The surface covered by the binder ran from a pair of strands bearing an exposed tryptophan, across a short helical turn, to a lysine-rich stretch surrounding a loop of leucines and serines. It belonged to a Crinkler effector protein N-terminal domain-containing protein from Mortierellaceae, and the sequence used may represent a single domain of that protein.

Target sequence: MVKIWCLVNGQSSSQAFSVVIDASATIEDLKDAIKDKKLLSSKFNDIAADGLTLWRVSIPVKEEDEDDDENDDDEEDPPIMLDSVPEKKKLRSTSKISRVFRAELPEETIHVIVQLPQSGNATYCSMQAF

The binder was a miniprotein of 78 residues in three helices, with this starting sequence: SKKKKMKKMLKKKFDYAEEQFKKQEEKNKGSKRFQLLKRFFERLYKEFYKGEKSMTLRDLKSDLYFVMEVLEEFAKNN

Co-folded model of the target and the binder:
């Protein structure tokens, strides 16, 4: 089993999430697992798993600062935009997890950026129901 | 001390989320999606306060932030 830290394109590093997947699985299976993790989010509501585009990245997440002023509002880190990530590789759905993630994945790192399809044709039912 | 600080921050976030669920309960109690979200939150609450070792603090933070994100969707769709 491999634990992969993912982030939806345009979110801050505080919104990263993990997915645990078998090393013998494919990127297509990873897309399924990501959608399942986000089942309750309206952003994913009408997007089939195979509509997701995954990008292999290596973005270190800064360790939580010691906050000595006891800030009531956590400052959100700036959003991470795929266009601003210098080293990225688009993942093919048929690739195996073990081939893509050959070495032990570094801790405190975002390993995958999730890009949703830009077409905003959310099912009207999901928008009308809430 | 990072672990202690993380627990203190998470405690504040759990309290805030609890308040937001209370505010949204009357409007959304008929929503299946809202009830599923509430059940998910209750599991996270139990994991955090019961001291079970099934989840790391980083994973709990991640799931709680997702719950709060979805809860904000309900607040926006008054």
């Amino acid at each position: 089993m491999v634990k992969i830290w993912c982030l939806v394109n345009g979110q801050s590093s505080s919104q990263a999430f993990s997915v645990v997947i078998d090393a013998s699985a494919t990127i297509e299976d990873l897309k399924d697992a990501i959608k399942d993790k986000k089942l309750l989010s309206s952003k994913f509501n009408d997007i089939a798993a195979d509509g997701l585009t995954l990008w292999r990245v290596s973005i270190p997440v800064k360790e939580e600062d010691e906050d000595d002023d006891e800030n009531d509002d956590d400052e959100e880190d700036p959003p991470i935009m795929l266009d601003s990530v210098p080293e990225k590789k688009k993942l093919r759905s048929t690739s195996k997890i073990s081939r893509v993630f050959r070495a032990e994945l570094p801790e405190e790192t975002i390993h995958v950026i999730v890009q949703l399809p830009q077409s905003g044709n959310a099912t009207y039912c999901s928008m009308q129901a809430f | 001390s990072k672990k202690k600080k993380m627990k203190k921050m998470l405690k504040k976030k759990f309290d805030y989320a609890e308040e937001q669920f209370k505010k949204q309960e009357e409007k959304n109690k008929g929503s299946k999606r809202f009830q599923l979200l509430k059940r998910f939150f209750e599991r996270l609450y139990k994991e955090f306060y019961k001291g079970e070792k099934s989840m790391t603090l980083r994973d709990l933070k991640s799931d709680l932030y997702f719950v709060m994100e979805v809860l904000e969707e309900f607040a926006k769709n008054n």

All structures and effects on binding were predicted by computation, and none was measured.

At the start, binder helix 3 supplied most of the interface. At one end, its Arg58 and Asp59 met target Trp5, Lys3 and Ser18; farther along, its Phe66, Glu69, Val70 and Glu73 faced the target segment from Lys38 to Lys43. From helix 2, binder Arg33, Leu36 and Leu37 gathered around target Leu40. Each variant was made from, and compared with, the best design so far, called the parent.

The binding prediction for F66Y with E69R was a large loss. In the parent, binder Phe66 rested against target Lys38, Leu40 and Ser41, while binder Glu69 formed a hydrogen bond with target Gln11 and a salt bridge with Lys43. The variant could not be placed reliably on the target. An arginine facing that lysine would plausibly be repelled, although the effects of the two mutations were not separated.

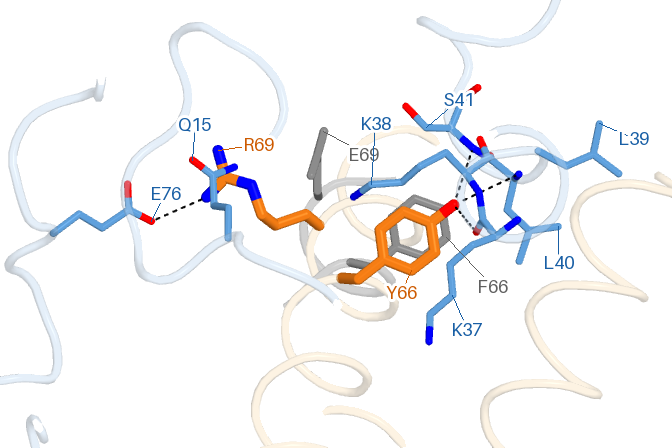
F66Y and E69R near target Gln15, Lys38, Leu40 and Ser41, with old side chains in gray, new ones in orange and target residues in blue. Only one of the repeated predictions is pictured each time, with dashes for its possible hydrogen bonds; the text goes by what most predictions agree on, which may be fewer bonds.

E69Q and E73Q, applied together, yielded a much looser predicted binder. Binder Glu73, a turn beyond Glu69 on helix 3, had hydrogen-bonded to both the backbone and the side chain of target Ser42. No dependable arrangement emerged for the variant. Glutamine keeps the size of glutamate but lacks its charge, which suggested that negative charge near target Lys43 mattered at one or both positions.

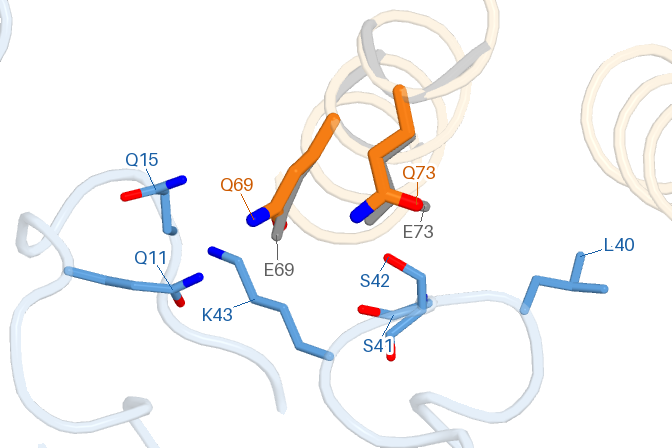
E69Q and E73Q, superimposed on the parent's pose, with target Gln11, Ser42 and Lys43.

With M6K and R33V, the modelled interaction was severely undermined. Binder Met6, in helix 1, had made no lasting contact with the target, whereas binder Arg33 had hydrogen-bonded to the backbone of target Leu40. A valine side chain cannot make that bond and is poorly suited to a helix. The variant's position was uncertain, however, and harm from losing the methionine could not be excluded.

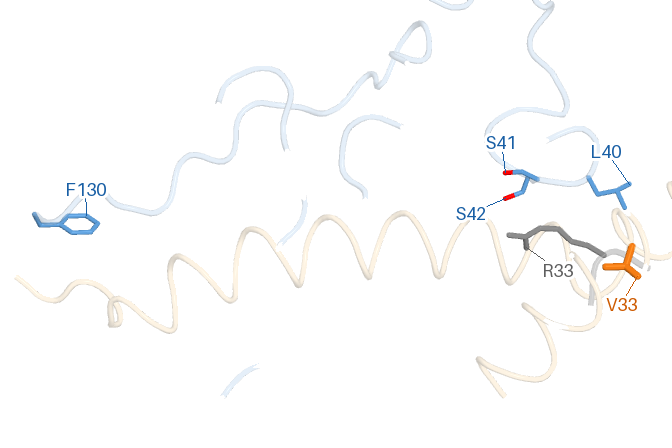
R33V beside target Leu40, Ser41 and Ser42.

When S62G and F66Y were made, recognition of the target was predicted to improve. Binder Ser62, in helix 3, had touched target Trp5 and hydrogen-bonded to the backbone of Ala16; glycine only grazed Ser14 and Ala16. Binder Tyr66 kept an aromatic ring against target Lys38 and Ser41 and added hydrogen bonds to the backbone from Lys38 through Ser41. Binder Lys61 also settled against target Ser14, and binder Tyr65 against target Gln15.

The tyrosine hydroxyl may have anchored the loop while glycine let the helix sit closer, but neither mutation was tested alone. The result also pointed to E69R as the likelier source of the first variant's loss. Both S62G and F66Y were carried forward.

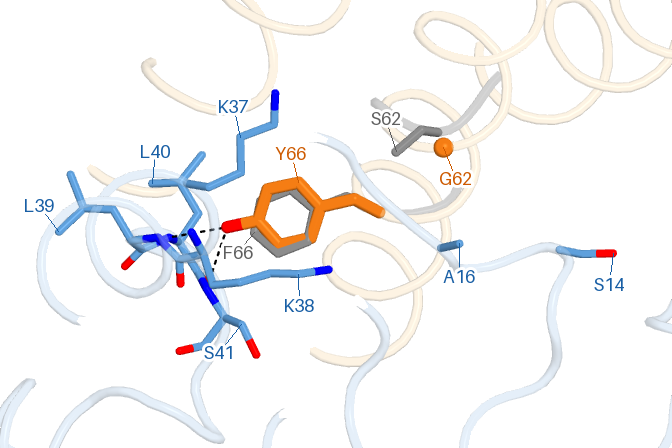
S62G and F66Y with target Ser14, Ala16 and the segment from Lys37 to Ser41.

For D63F, the computed result was a large loss of binding. In the new parent, Asp63 of binder helix 3 formed a salt bridge with target Lys37. The variant had no well-defined binding geometry. Phenylalanine presumably did harm by removing the charge pair, by forcing a bulky ring into a polar site, or both.

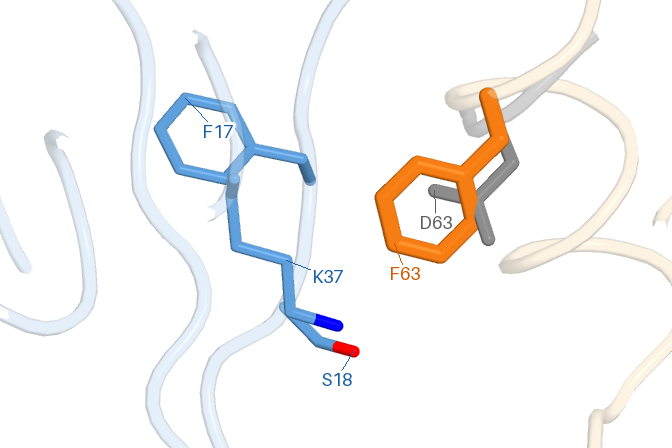
D63F with target Phe17, Ser18 and Lys37.

Introducing K13E and D59V gave a binder expected to hold the target far more loosely. Binder Lys13, in helix 1, had no persistent partner in this parent. Binder Asp59 had paired with target Lys3, lain against Trp5 and hydrogen-bonded to Ser18. Valine could supply neither polar interaction, making it the more obvious suspect, though the variant gave no trustworthy complex and the charge reversal in helix 1 might also have contributed.

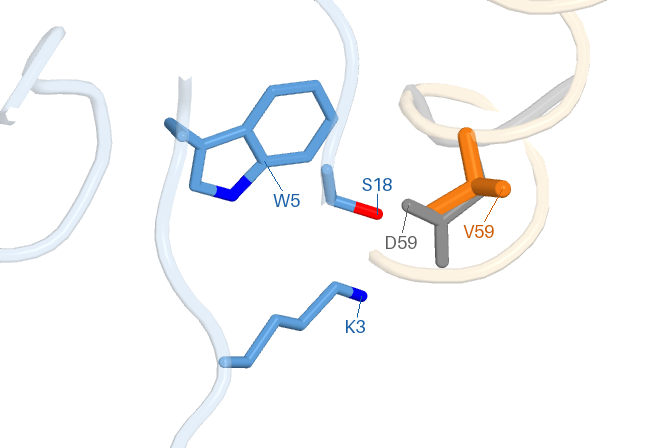
D59V, overlaid on the parent's pose, with target Lys3, Trp5 and Ser18.

Owing to K61Q, the predicted interaction was reinforced. At this helix 3 position, glutamine lay against target Ser14 just as lysine had. Elsewhere, binder Val70 regained contact with target Ser41, and binder Arg58 lost a salt bridge to target Glu63. A neutral amide is a reasonable neighbor for serine, but these contacts did not clearly explain the gain. K61Q became part of the parent.

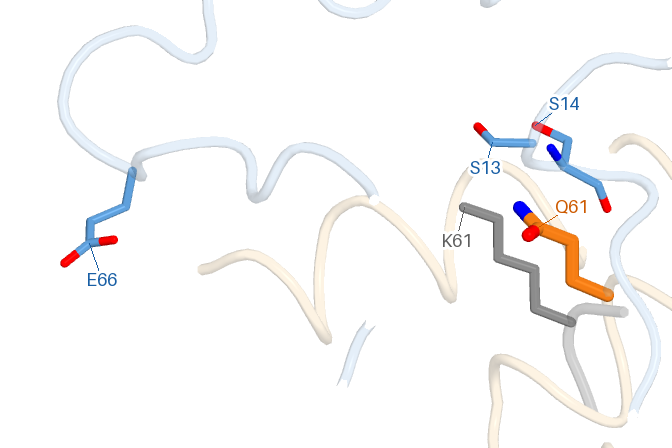
K61Q with target Ser13, Ser14 and Glu66.

Once R33G was made, modelled recognition of the target deteriorated. The hydrogen bond from binder Arg33 to the backbone of target Leu40 disappeared, and glycine scarcely reached that residue. Binder Tyr66 also lost its bond to the backbone of target Ser41. The long arginine side chain therefore seemed to help hold the target loop against helix 3, a reading consistent with the earlier variant containing R33V.

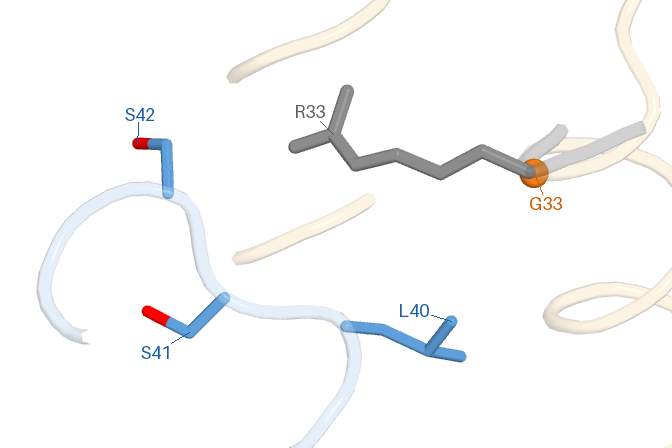
R33G beside target Leu40, Ser41 and Ser42.

The binding prediction for K2R was essentially no change. Binder Lys2, at the start of helix 1, had lain against target Glu63 and formed a salt bridge with it, whereas arginine made only glancing contact. This charge pair between a binder terminus and a target loop apparently contributed little. The parent was retained.

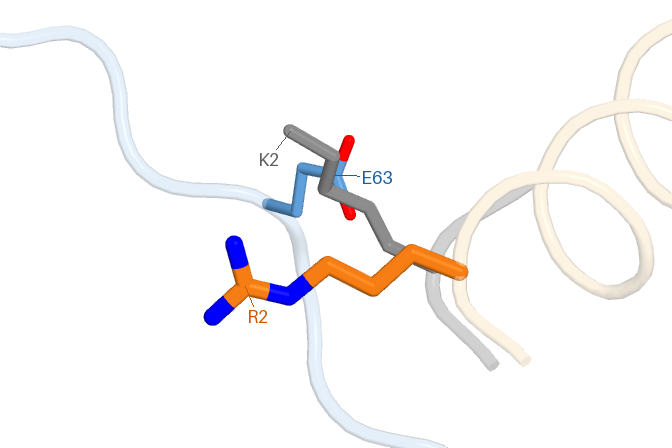
K2R near target Glu63, with the parent superimposed on the variant's pose.

K3E and R58M, applied to the parent, yielded a tighter predicted binder. Binder position 3, in helix 1, made no steady contact as either lysine or glutamate. In helix 3, binder Arg58 had rested on target Trp5 and formed a salt bridge with Glu108. Methionine gave up the charge pair but packed against target Trp5, Val61 and Glu108. Its flexible, nonpolar side chain plausibly suited the tryptophan and valine better, although an indirect contribution from K3E remained possible. Both mutations were carried forward.

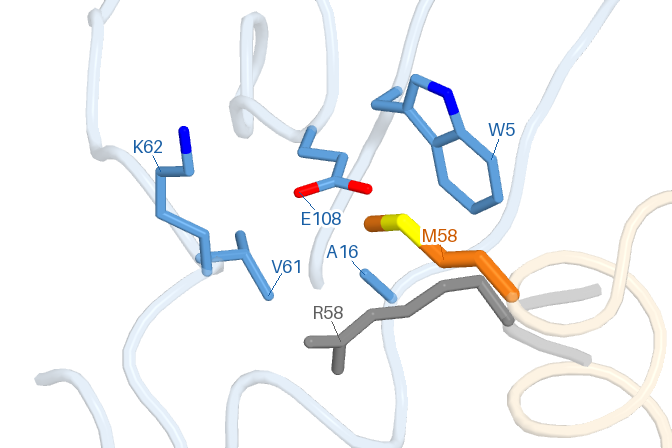
R58M with target Trp5, Val61 and Glu108.

With K2R made in this new parent, the computed interaction was largely undisturbed. Here binder Lys2 only brushed target Glu63 and Glu66, while arginine lay against Glu63 and hydrogen-bonded to its backbone. The added contact brought no evident benefit, perhaps because this acidic loop was mobile and exposed to water. The mutation was not kept.

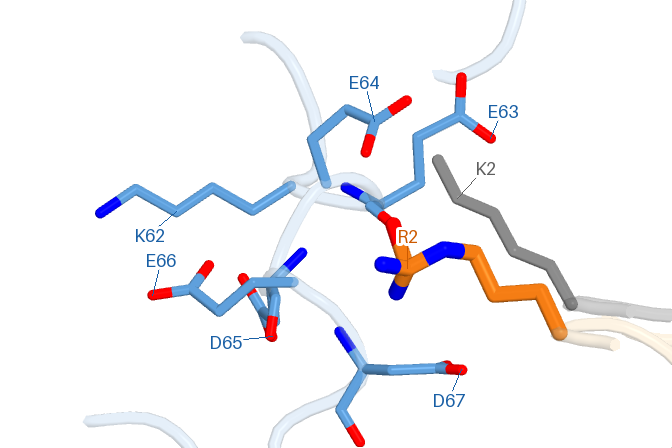
K2R beside the target segment from Lys62 to Asp67.

When L36A and D59E were made, recognition was predicted to continue much as before. Alanine at binder position 36 lost most of the leucine's contact with target Leu40. Binder Glu59 preserved the salt bridge to target Lys3 and the contact with Trp5, but not the hydrogen bond to Ser18. Unless the two mutations offset each other, charge mattered more than exact length at position 59, and binder Leu36 was dispensable. The parent stayed as it was.

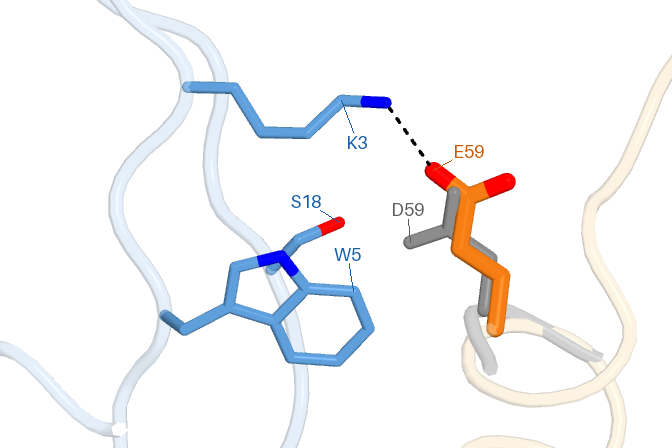
D59E with target Lys3, Trp5 and Ser18.

For K22E, the computed result was no appreciable change in binding. Neither lysine nor glutamate at this position in binder helix 1 engaged the target consistently. The charge reversal was probably tolerated because it lay away from the interface, and it was not adopted.

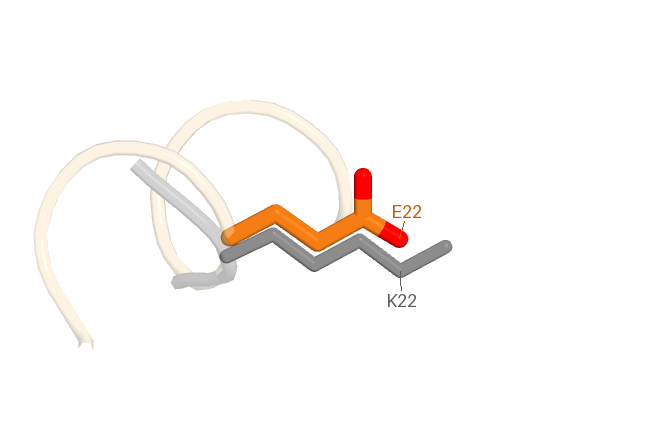
K22E, with no target residue near enough to be drawn.

K2R combined with E52G yielded a binder predicted to be about equivalent to the parent. Binder Arg2 now lay against target Glu63 in a salt bridge, replacing the lysine's faint contact, and binder Lys12 gained a salt bridge to target Asp73. Binder position 52, in a loop, had no regular partner before or after. Again, extra charge pairs from helix 1 seemed to add little, and neither mutation was retained.

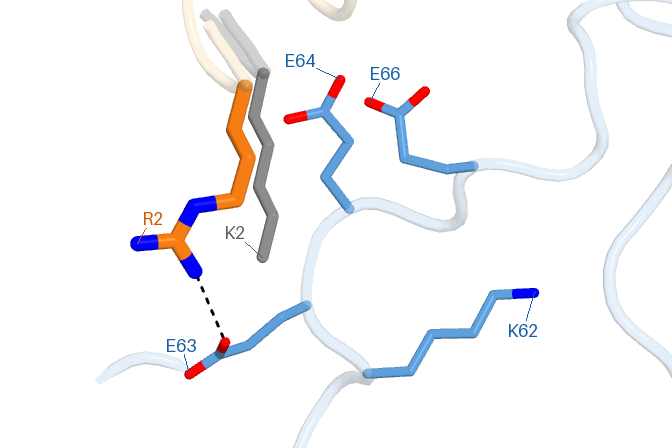
K2R with target Lys62, Glu63, Glu64 and Glu66.

As a result of D59M and Y66L, the modelled interaction was greatly weakened. Binder Met59 still touched target Trp5 but lost the polar bonds to Lys3 and Ser18. Binder Leu66 only skimmed target Lys37, Lys38 and Ser41, with none of the tyrosine's hydrogen bonds to the backbone. Binder Glu69 gained a hydrogen bond to target Ser41, while binder Val70 lost contact with it. Nonpolar bulk appeared to be a poor substitute for the polar groups, though the loss could not be divided between the two sites.

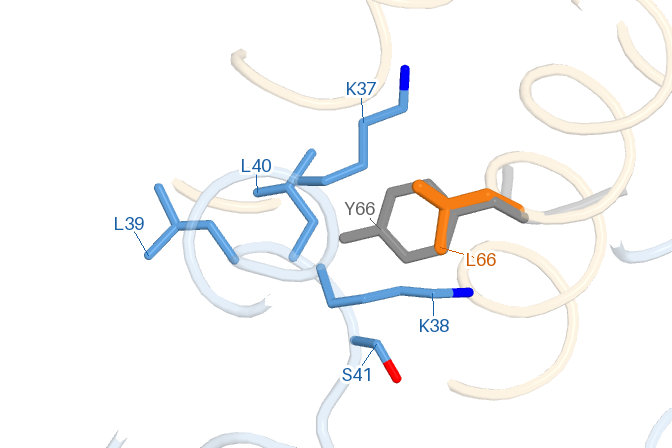
Y66L beside the target segment from Lys37 to Ser41.

After Y65Q and Y66W were made, predicted recognition deteriorated sharply. Binder Tyr65 had covered target Ser14 and Gln15 and hydrogen-bonded to Glu76, while its neighbor Tyr66 held the backbone around target Leu40. The variant found no convincing placement. Glutamine lacks the broad ring of tyrosine, and tryptophan is larger and has no hydroxyl, so either could have disrupted the middle of the interface.

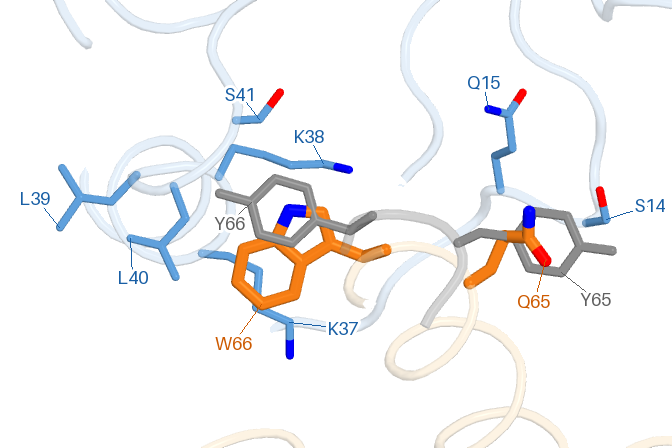
Y65Q and Y66W with target Ser14, Gln15 and the segment from Lys37 to Ser41.

L37Y and Q61L, applied together, yielded a far looser binder in the prediction. In the parent, binder Leu37 lay against target Leu40, and binder Gln61 against target Ser14. The new complex was too uncertain for its contacts to be read. Tyrosine might have crowded the leucine pair, or leucine might have been ill suited to the polar site by the serine.

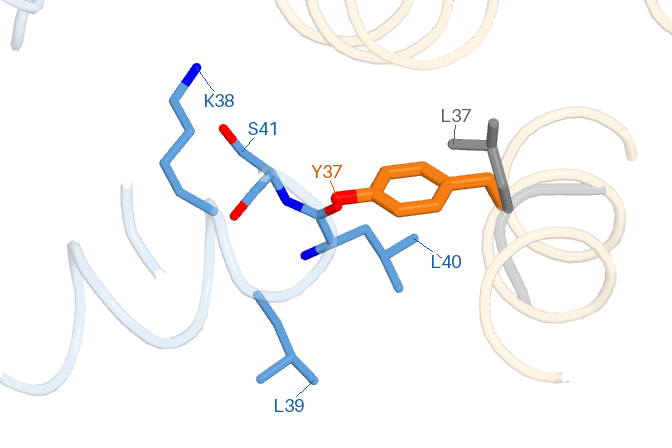
L37Y, superimposed on the parent's pose, with target Lys38, Leu39, Leu40 and Ser41.

The best design overall carried K3E, R58M, K61Q, S62G and F66Y. It was predicted to bind far better than the starting design, and its interface was modelled with confidence.

Final sequence: SKEKKMKKMLKKKFDYAEEQFKKQEEKNKGSKRFQLLKRFFERLYKEFYKGEKSMTLMDLQGDLYYVMEVLEEFAKNN

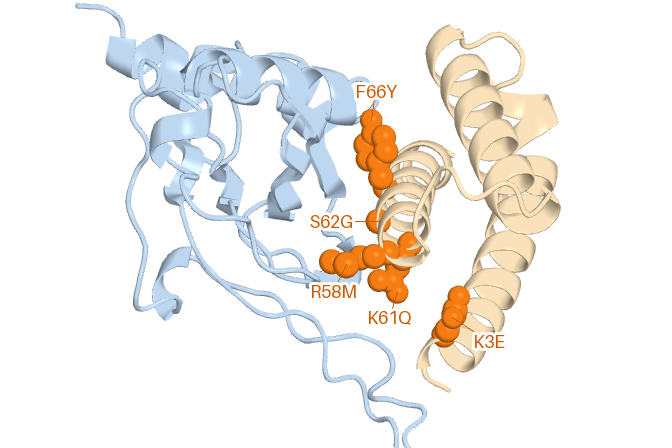
The whole final complex, with the target in pale blue, the binder in pale orange and the side chains that differ from the start as orange spheres.

Taken together, the predictions favored a binder whose helix 3 matched the changing chemistry of the surface beneath it. At the strand end, they favored methionine at binder position 58 against target Trp5 and Val61, and an acidic residue at 59 for target Lys3. In the middle, the preferred combination was glutamine at 61, glycine at 62, aspartate at 63 near target Lys37, and tyrosines at 65 and 66, the latter bonding to the backbone around target Leu40. At the far end, glutamates at 69 and 73 served target Gln11, Ser42 and Lys43, while binder Arg33, Leu37 and Val70 flanked target Leu40. Several of these preferences rested on paired mutations, and Val70 was never varied.

The predictions disfavored variants that removed the interface's acidic side chains, replaced its tyrosines or shortened binder Arg33, and they gave no clear reward for added charge pairs near the binder's amino terminus. What they favored was acidic groups opposite the target's lysines, nonpolar packing on its tryptophan and leucine, and side chains able to hydrogen-bond to its exposed loop backbone.